# Designing a minibinder against NEDD8

An exposed isoleucine, flanked by an arginine and a histidine, marks this site on the β-sheet of the ubiquitin-like protein NEDD8. All structures and outcomes here are computed, and none has been measured.

Target sequence: MACLVQGRCLFLQTLTGKEIEIDIEPTDKVERIKERVEEKEGIPPQQQRLIYSGKQMNDEKTAADYKIQGGSVLHLVLALRGGGLR

Starting binder, 94 residues: SNAEITREYGESFYKLSGGSEELTRRFRHNIRRLLARGRDSADFILALFLSVADDFRNDERFLRRLVNVLEDAIDRGLSPAEIVAAIQRLARAN

Co-folded model of the target and the binder:
């Protein structure tokens, strides 16, 4: 999906090197970003770990809280144990 | 910057390690070694490392093995793909 005129595009890099583009707003919570990843890739949010600038991102915080900007690259790492099989 | 990357990953690991100064110091040393080889591959490896550490948070015995695996892989001059494989292999063996 191309970037919206007023939105921001994030690039998520997976372990396989795949890049995923996600449209976000600064007020979007991390949990919403994970939902958009699920919509594109079919990966449940609880299996997703998003890391930006060495920080594992909290679902409750927003993109603005981490100072994520258009063109920012987040690392998407899948939980090796199924994101808490518990 | 490389200094900021090292600080942020180190702080995240410190919290996951239950406040281990020793393991965090070793981790930061190895972060700097990875960054010296290439920032993009280092960031990718470190993101994986941190995620695995989170799966085993506060498990000092496992986290020590994780740091050992990273350090040994760097000592051997393994490629980024080989380092990733070593970390994943450790995590799967628990």
């Amino acid at each position: 999906m191309a970037c919206l005129v007023q939105g921001r595009c994030l690039f998520l890099q997976t372990l396989t090197g795949k890049e995923i583009e996600i449209d976000i707003e600064p007020t979007d919570k991390v949990e919403r970003i994970k939902e958009r990843v699920e919509e594109k890739e079919g990966i449940p949010p609880q299996q997703q770990r998003l890391i930006y600038s060495g920080k594992q991102m909290n679902d409750e915080k927003t993109a603005a809280d981490y100072k994520i900007q258009g063109g920012s690259v987040l690392h998407l790492v899948l939980a090796l144990r199924g994101g808490g099989l518990r | 910057s490389n200094a900021e990357i090292t600080r942020e990953y180190g702080e995240s690991f410190y919290k996951l390690s239950g406040g281990s100064e020793e393991l965090t110091r070793r981790f930061r040393h190895n972060i700097r070694r990875l960054l010296a080889r290439g920032r993009d591959s280092a960031d990718f490896i470190l993101a994986l490392f941190l995620s695995v550490a989170d799966d085993f948070r506060n498990d000092e015995r496992f986290l020590r093995r994780l740091v050992n695996v990273l350090e040994d892989a760097i000592d051997r001059g393994l490629s980024p793909a080989e380092i990733v494989a070593a970390i994943q292999r450790l995590a799967r063996a628990n």

Each variant makes one substitution in the binder and is compared with the reference, the best design so far.

## A to V at position 47

A47, in binder helix 3, rests against the target's I51 and H75. Is valine predicted to strengthen or weaken binding?

Result: Predicted to weaken it. No reliable bound arrangement emerges, possibly because the branched side chain needs more room.

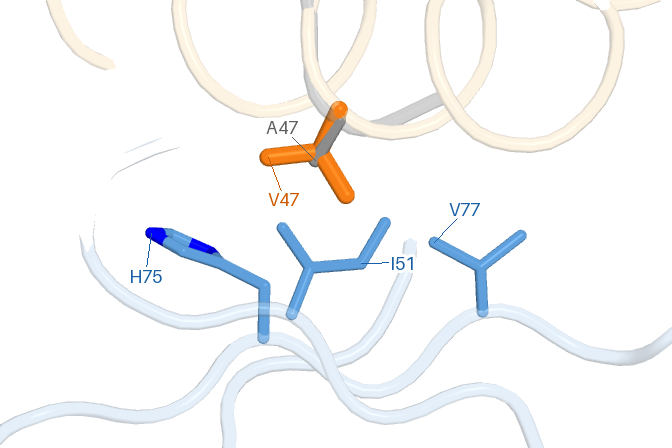
A to V at position 47, with the old side chain gray, the new one orange and target residues I51, H75 and V77 blue. Here and below, any dashes link polar atoms that lie close in one sampled model; only those that persist from model to model count as bonds in the text.

## S to V at position 51

The binder's S51, in helix 3, hydrogen-bonds to target R49 and touches target V77. What is the verdict on valine?

Result: Predicted to be beneficial, and this variant becomes the reference. Valine gives up the hydrogen bonds but packs against target R49, I51 and V77, suggesting that this patch rewards nonpolar contact.

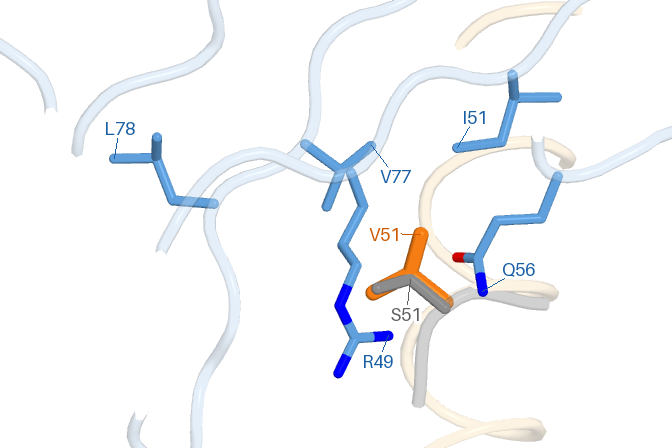
S to V at position 51, with target R49, I51 and V77.

## S to D at position 12

In binder helix 1, S12 hydrogen-bonds to the backbone of target G54. Does aspartate make the association less stable?

Result: Yes, it is predicted to be far less stable, with no dependable placement of the binder. Aspartate may fail because it cannot donate a hydrogen bond as serine's hydroxyl can.

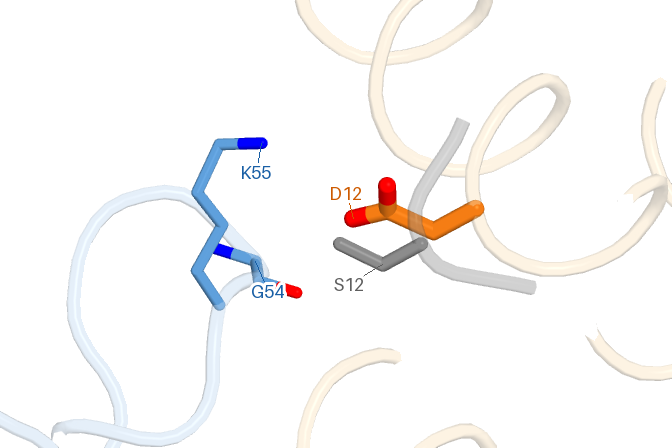
S to D at position 12, with target G54 and K55.

## A to L at position 47

The reference retains A47 against target I51 and H75. Which binds more strongly, the leucine variant or the reference?

Result: The reference, by a wide predicted margin. The variant's docking is uncertain, and leucine's bulk probably outweighs any benefit from its nonpolar character.

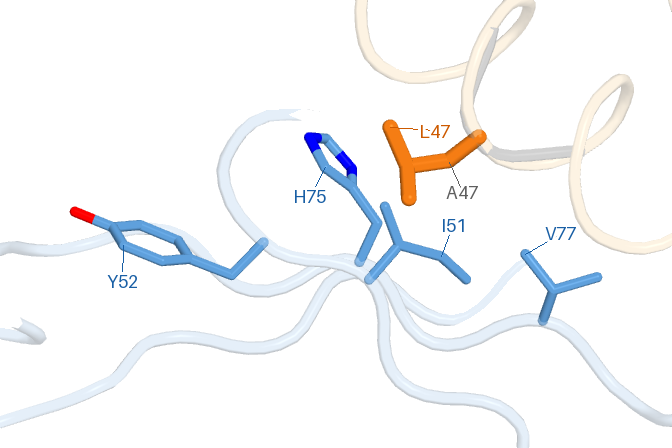
A to L at position 47, overlaid on the reference pose with target I51, H75 and V77.

## A to K at position 47

Lysine puts a long, charged chain where the binder's alanine meets target I51 and H75. Should binding strengthen or weaken?

Result: It is predicted to weaken greatly, and no convincing complex forms. Both crowding and burial of a charge could contribute.

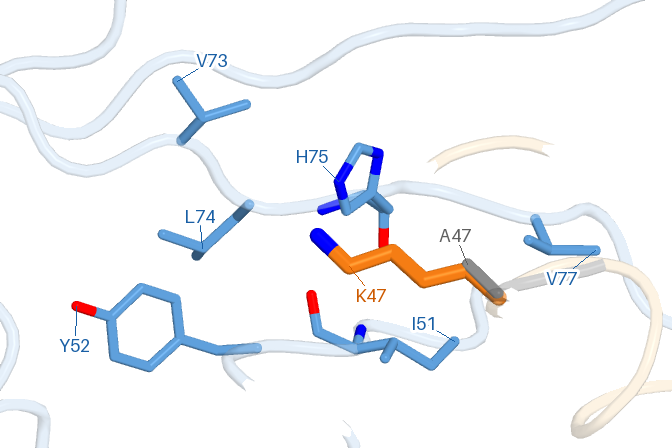
A to K at position 47, overlaid on the reference pose with target I51, H75 and V77.

## D to Y at position 55

D55, in binder helix 3, forms a salt bridge with target R49 and a backbone hydrogen bond with target R86. What is the verdict on tyrosine?

Result: Detrimental, as modelled. Tyrosine only grazes target G83, which seems a poor exchange for those polar interactions.

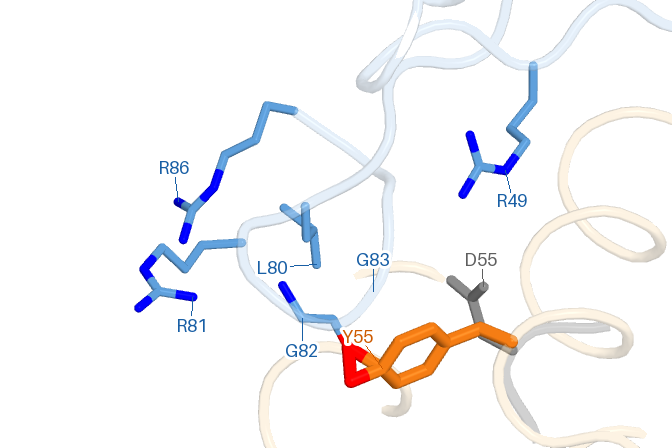
D to Y at position 55, with target R49, G83 and R86.

## D to H at position 54

The binder's neighboring D54 pairs with the charge of target R49 and hydrogen-bonds to target Q56. Does histidine make the association less stable?

Result: No, predicted stability rises, and the substitution is kept. Histidine lies against target Q56, while binder L50 gains contact with target K55 and binder Y9 leaves target I51. The new packing may outweigh the lost salt bridge.

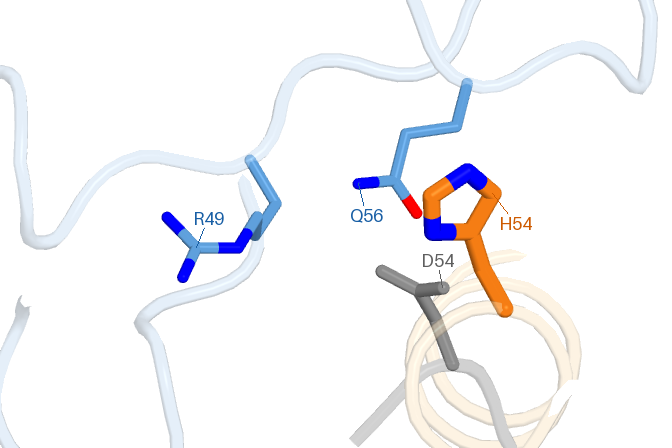
D to H at position 54, with target R49 and Q56.

## A to M at position 47

Methionine offers a flexible replacement for the binder's alanine beside target I51 and H75. Does the variant or the reference bind more strongly?

Result: The reference is predicted to bind far more strongly. The variant has no well-defined binding position, so flexibility apparently cannot offset the added length.

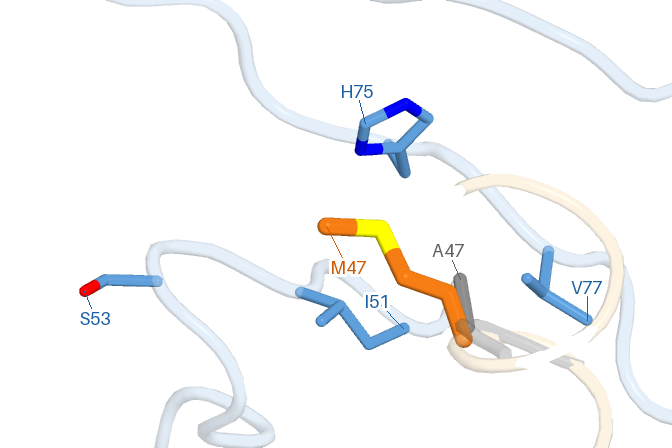
A to M at position 47, overlaid on the reference pose with target I51, H75 and V77.

## A to Q at position 47

Glutamine brings a neutral amide to the binder alanine's place against target I51 and H75. Is it predicted to strengthen or weaken binding?

Result: Predicted to weaken it sharply, leaving the bound geometry unresolved. Glutamine is probably both too large and too polar.

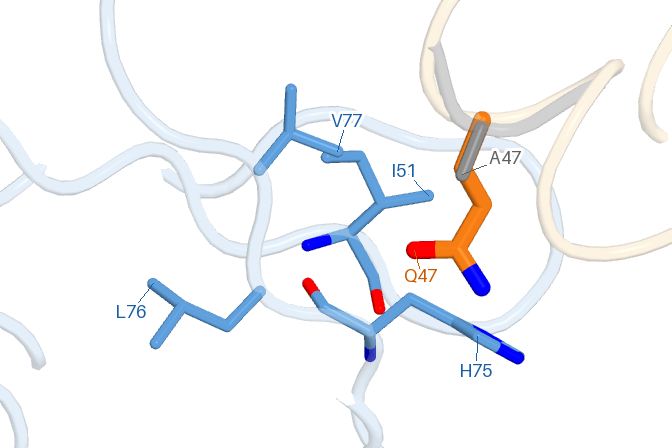
A to Q at position 47, overlaid on the reference pose with target I51, H75 and V77.

## Q to Y at position 88

Q88, in binder helix 5, touches L80 in the target's tail. What is the verdict on tyrosine?

Result: Predicted to be highly detrimental. The rigid ring may fit poorly beside the tail, but without a trustworthy complex the cause is unclear.

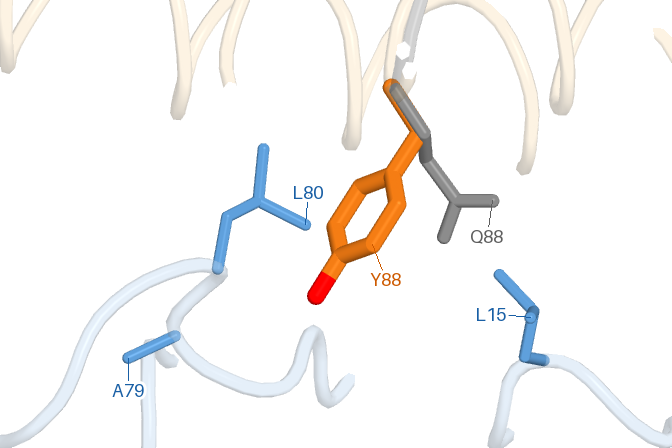
Q to Y at position 88, overlaid on the reference pose with target L15, A79 and L80.

## F to R at position 44

F44, in binder helix 3, leans on the target's loop residue L15. Does arginine make the association less stable?

Result: No, the modelled association is more stable, giving a new reference. Arginine contacts target L15 and G17 and hydrogen-bonds to the L15 backbone, which may help secure the loop. Binder Y9 regains target I51, and binder L48 meets target L15 as binder V84 loses it.

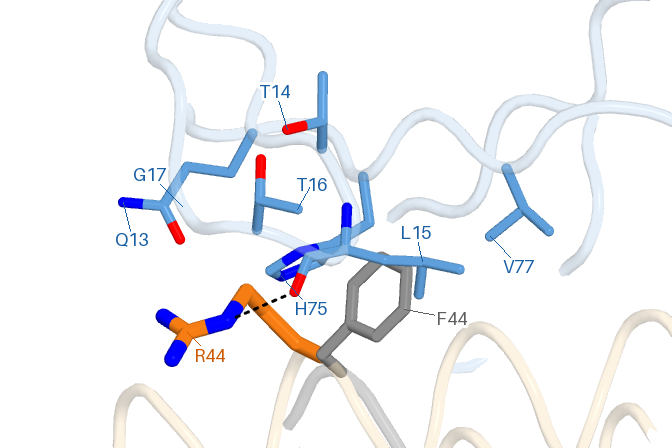
F to R at position 44, with target L15, G17 and H75.

## A to F at position 47

Phenylalanine adds an aromatic ring where binder A47 touches target I51 and H75. How does this variant rank against the reference?

Result: The reference is expected to bind much more strongly. No credible docking emerges, plausibly because the ring holds the helix off the sheet.

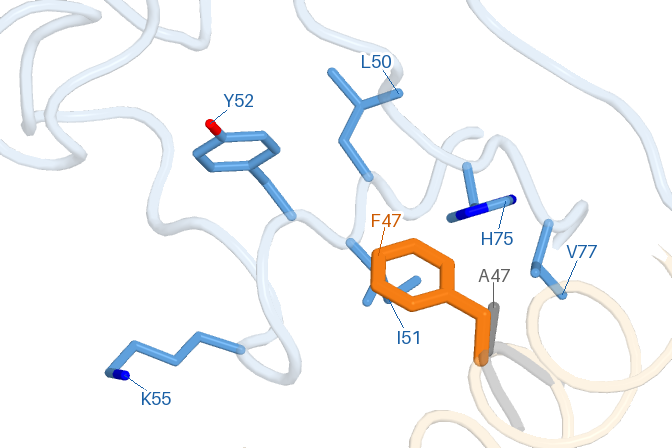
A to F at position 47, overlaid on the reference pose with target I51, H75 and V77.

## D to E at position 55

In the current reference, binder D55 has no lasting target contact. Should the longer glutamate strengthen or weaken binding?

Result: Neither; predicted binding stays about the same, so aspartate remains. Glutamate forms a salt bridge with target R49, and binder V52 reaches target L80. The cost of ordering a flexible side chain may cancel these gains.

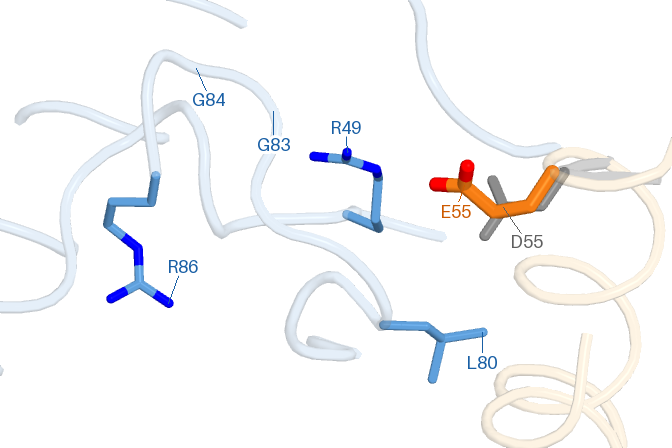
D to E at position 55, with target R49 and L80.

## L to W at position 48

L48, in binder helix 3, sits against target L15. What is the verdict on tryptophan?

Result: Detrimental in the prediction. Tryptophan touches target L12, Q13, V77 and L80 and hydrogen-bonds to the L12 backbone. Meanwhile, binder R44 trades target G17 for L10 and L12, and binder L50 loses target G54. Accommodating the ring may distort the wider interface.

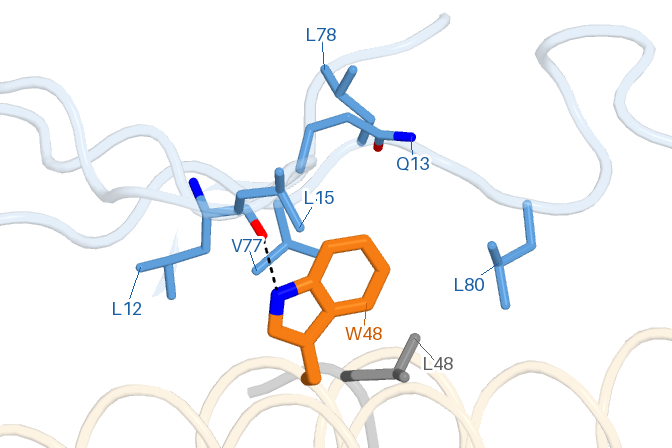
L to W at position 48, with target L12, Q13, L15, V77 and L80.

## A to S at position 47

Serine adds a hydroxyl to the binder side chain facing target I51 and H75. Does it make the association less stable?

Result: Yes, computed stability falls. Serine keeps both contacts, though binder Y9 loses target I51. Even a small polar group seems costly in this spot.

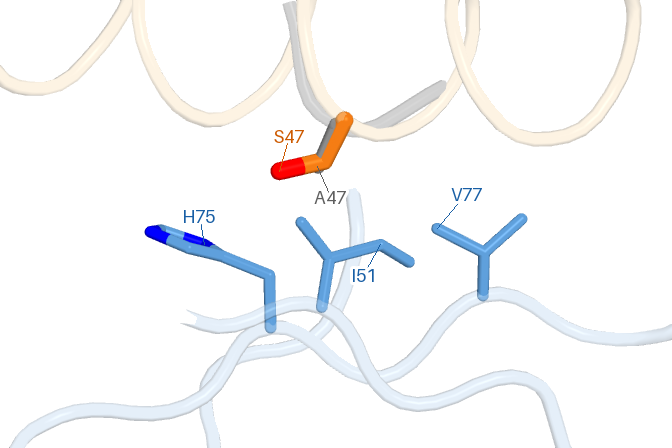
A to S at position 47, with target I51, H75 and V77.

## D to L at position 43

D43, in binder helix 3, lies against target H75. Which binds more strongly, the leucine variant or the reference?

Result: The variant is predicted to be stronger and becomes the reference. Leucine also contacts target H75, perhaps covering its ring better. Binder Y9 shifts from target I51 to S53, while binder E8 and L50 lose their contacts with target K55.

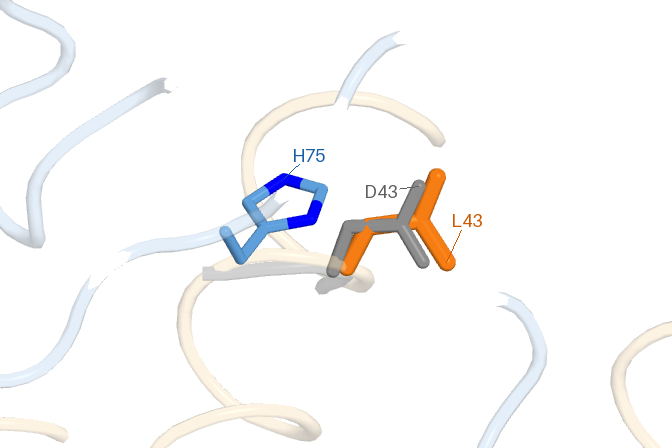
D to L at position 43, with target H75.

## K to E at position 15

K15, in binder helix 1, makes no persistent contact with the target. Is reversing its charge predicted to strengthen or weaken binding?

Result: Neither; predicted binding is about the same, and lysine stays. Glutamate also lacks a steady partner, which likely explains the indifference.

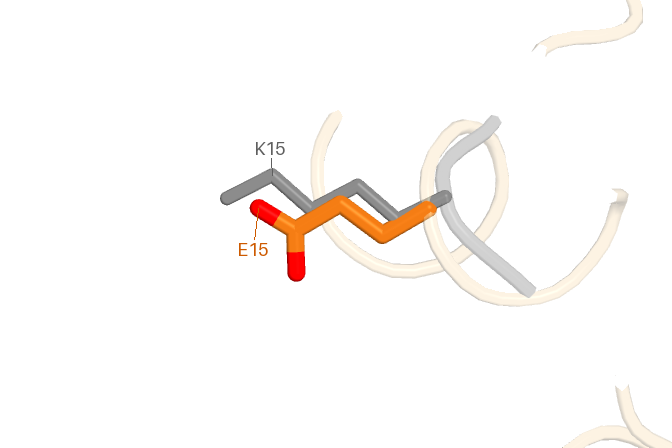
K to E at position 15, with no target residue near enough to draw.

## What the predictions favor

The best design carries S to V at position 51, D to H at position 54, F to R at position 44 and D to L at position 43. Its predicted binding is far better than the starting binder's, and its interface is modelled with confidence.

Final sequence: SNAEITREYGESFYKLSGGSEELTRRFRHNIRRLLARGRDSALRILALFLVVAHDFRNDERFLRRLVNVLEDAIDRGLSPAEIVAAIQRLARAN

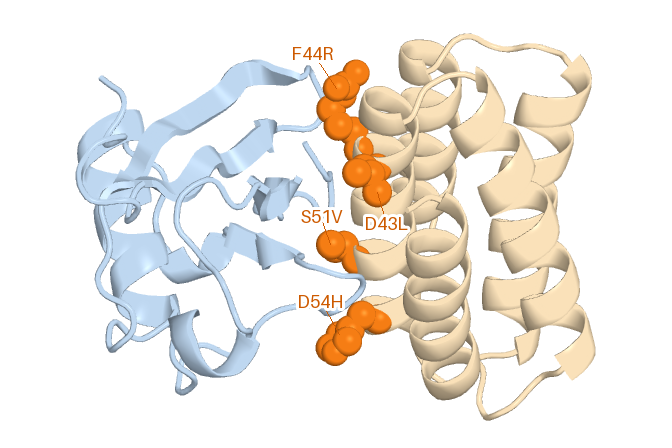
The final complex, with the target pale blue, the binder pale orange and side chains that differ from the start as orange spheres.

The predictions favor a helix lying close against the target's I51, H75 and V77. On the binder, that means alanine at position 47, flanked by nonpolar leucine at 43 and valine at 51. Arginine at 44 and leucine at 48 suit the target's L15 loop, and histidine at 54 suits target Q56. Beyond this helix, serine at 12 and glutamine at 88 hydrogen-bond to the target backbone at G54 and L85, respectively.

The predictions disfavor anything larger or more polar than alanine at binder position 47, as well as aspartate at 12, tryptophan at 48 and tyrosine at 55 or 88. Extra contacts or an added salt bridge do not by themselves ensure better predicted binding.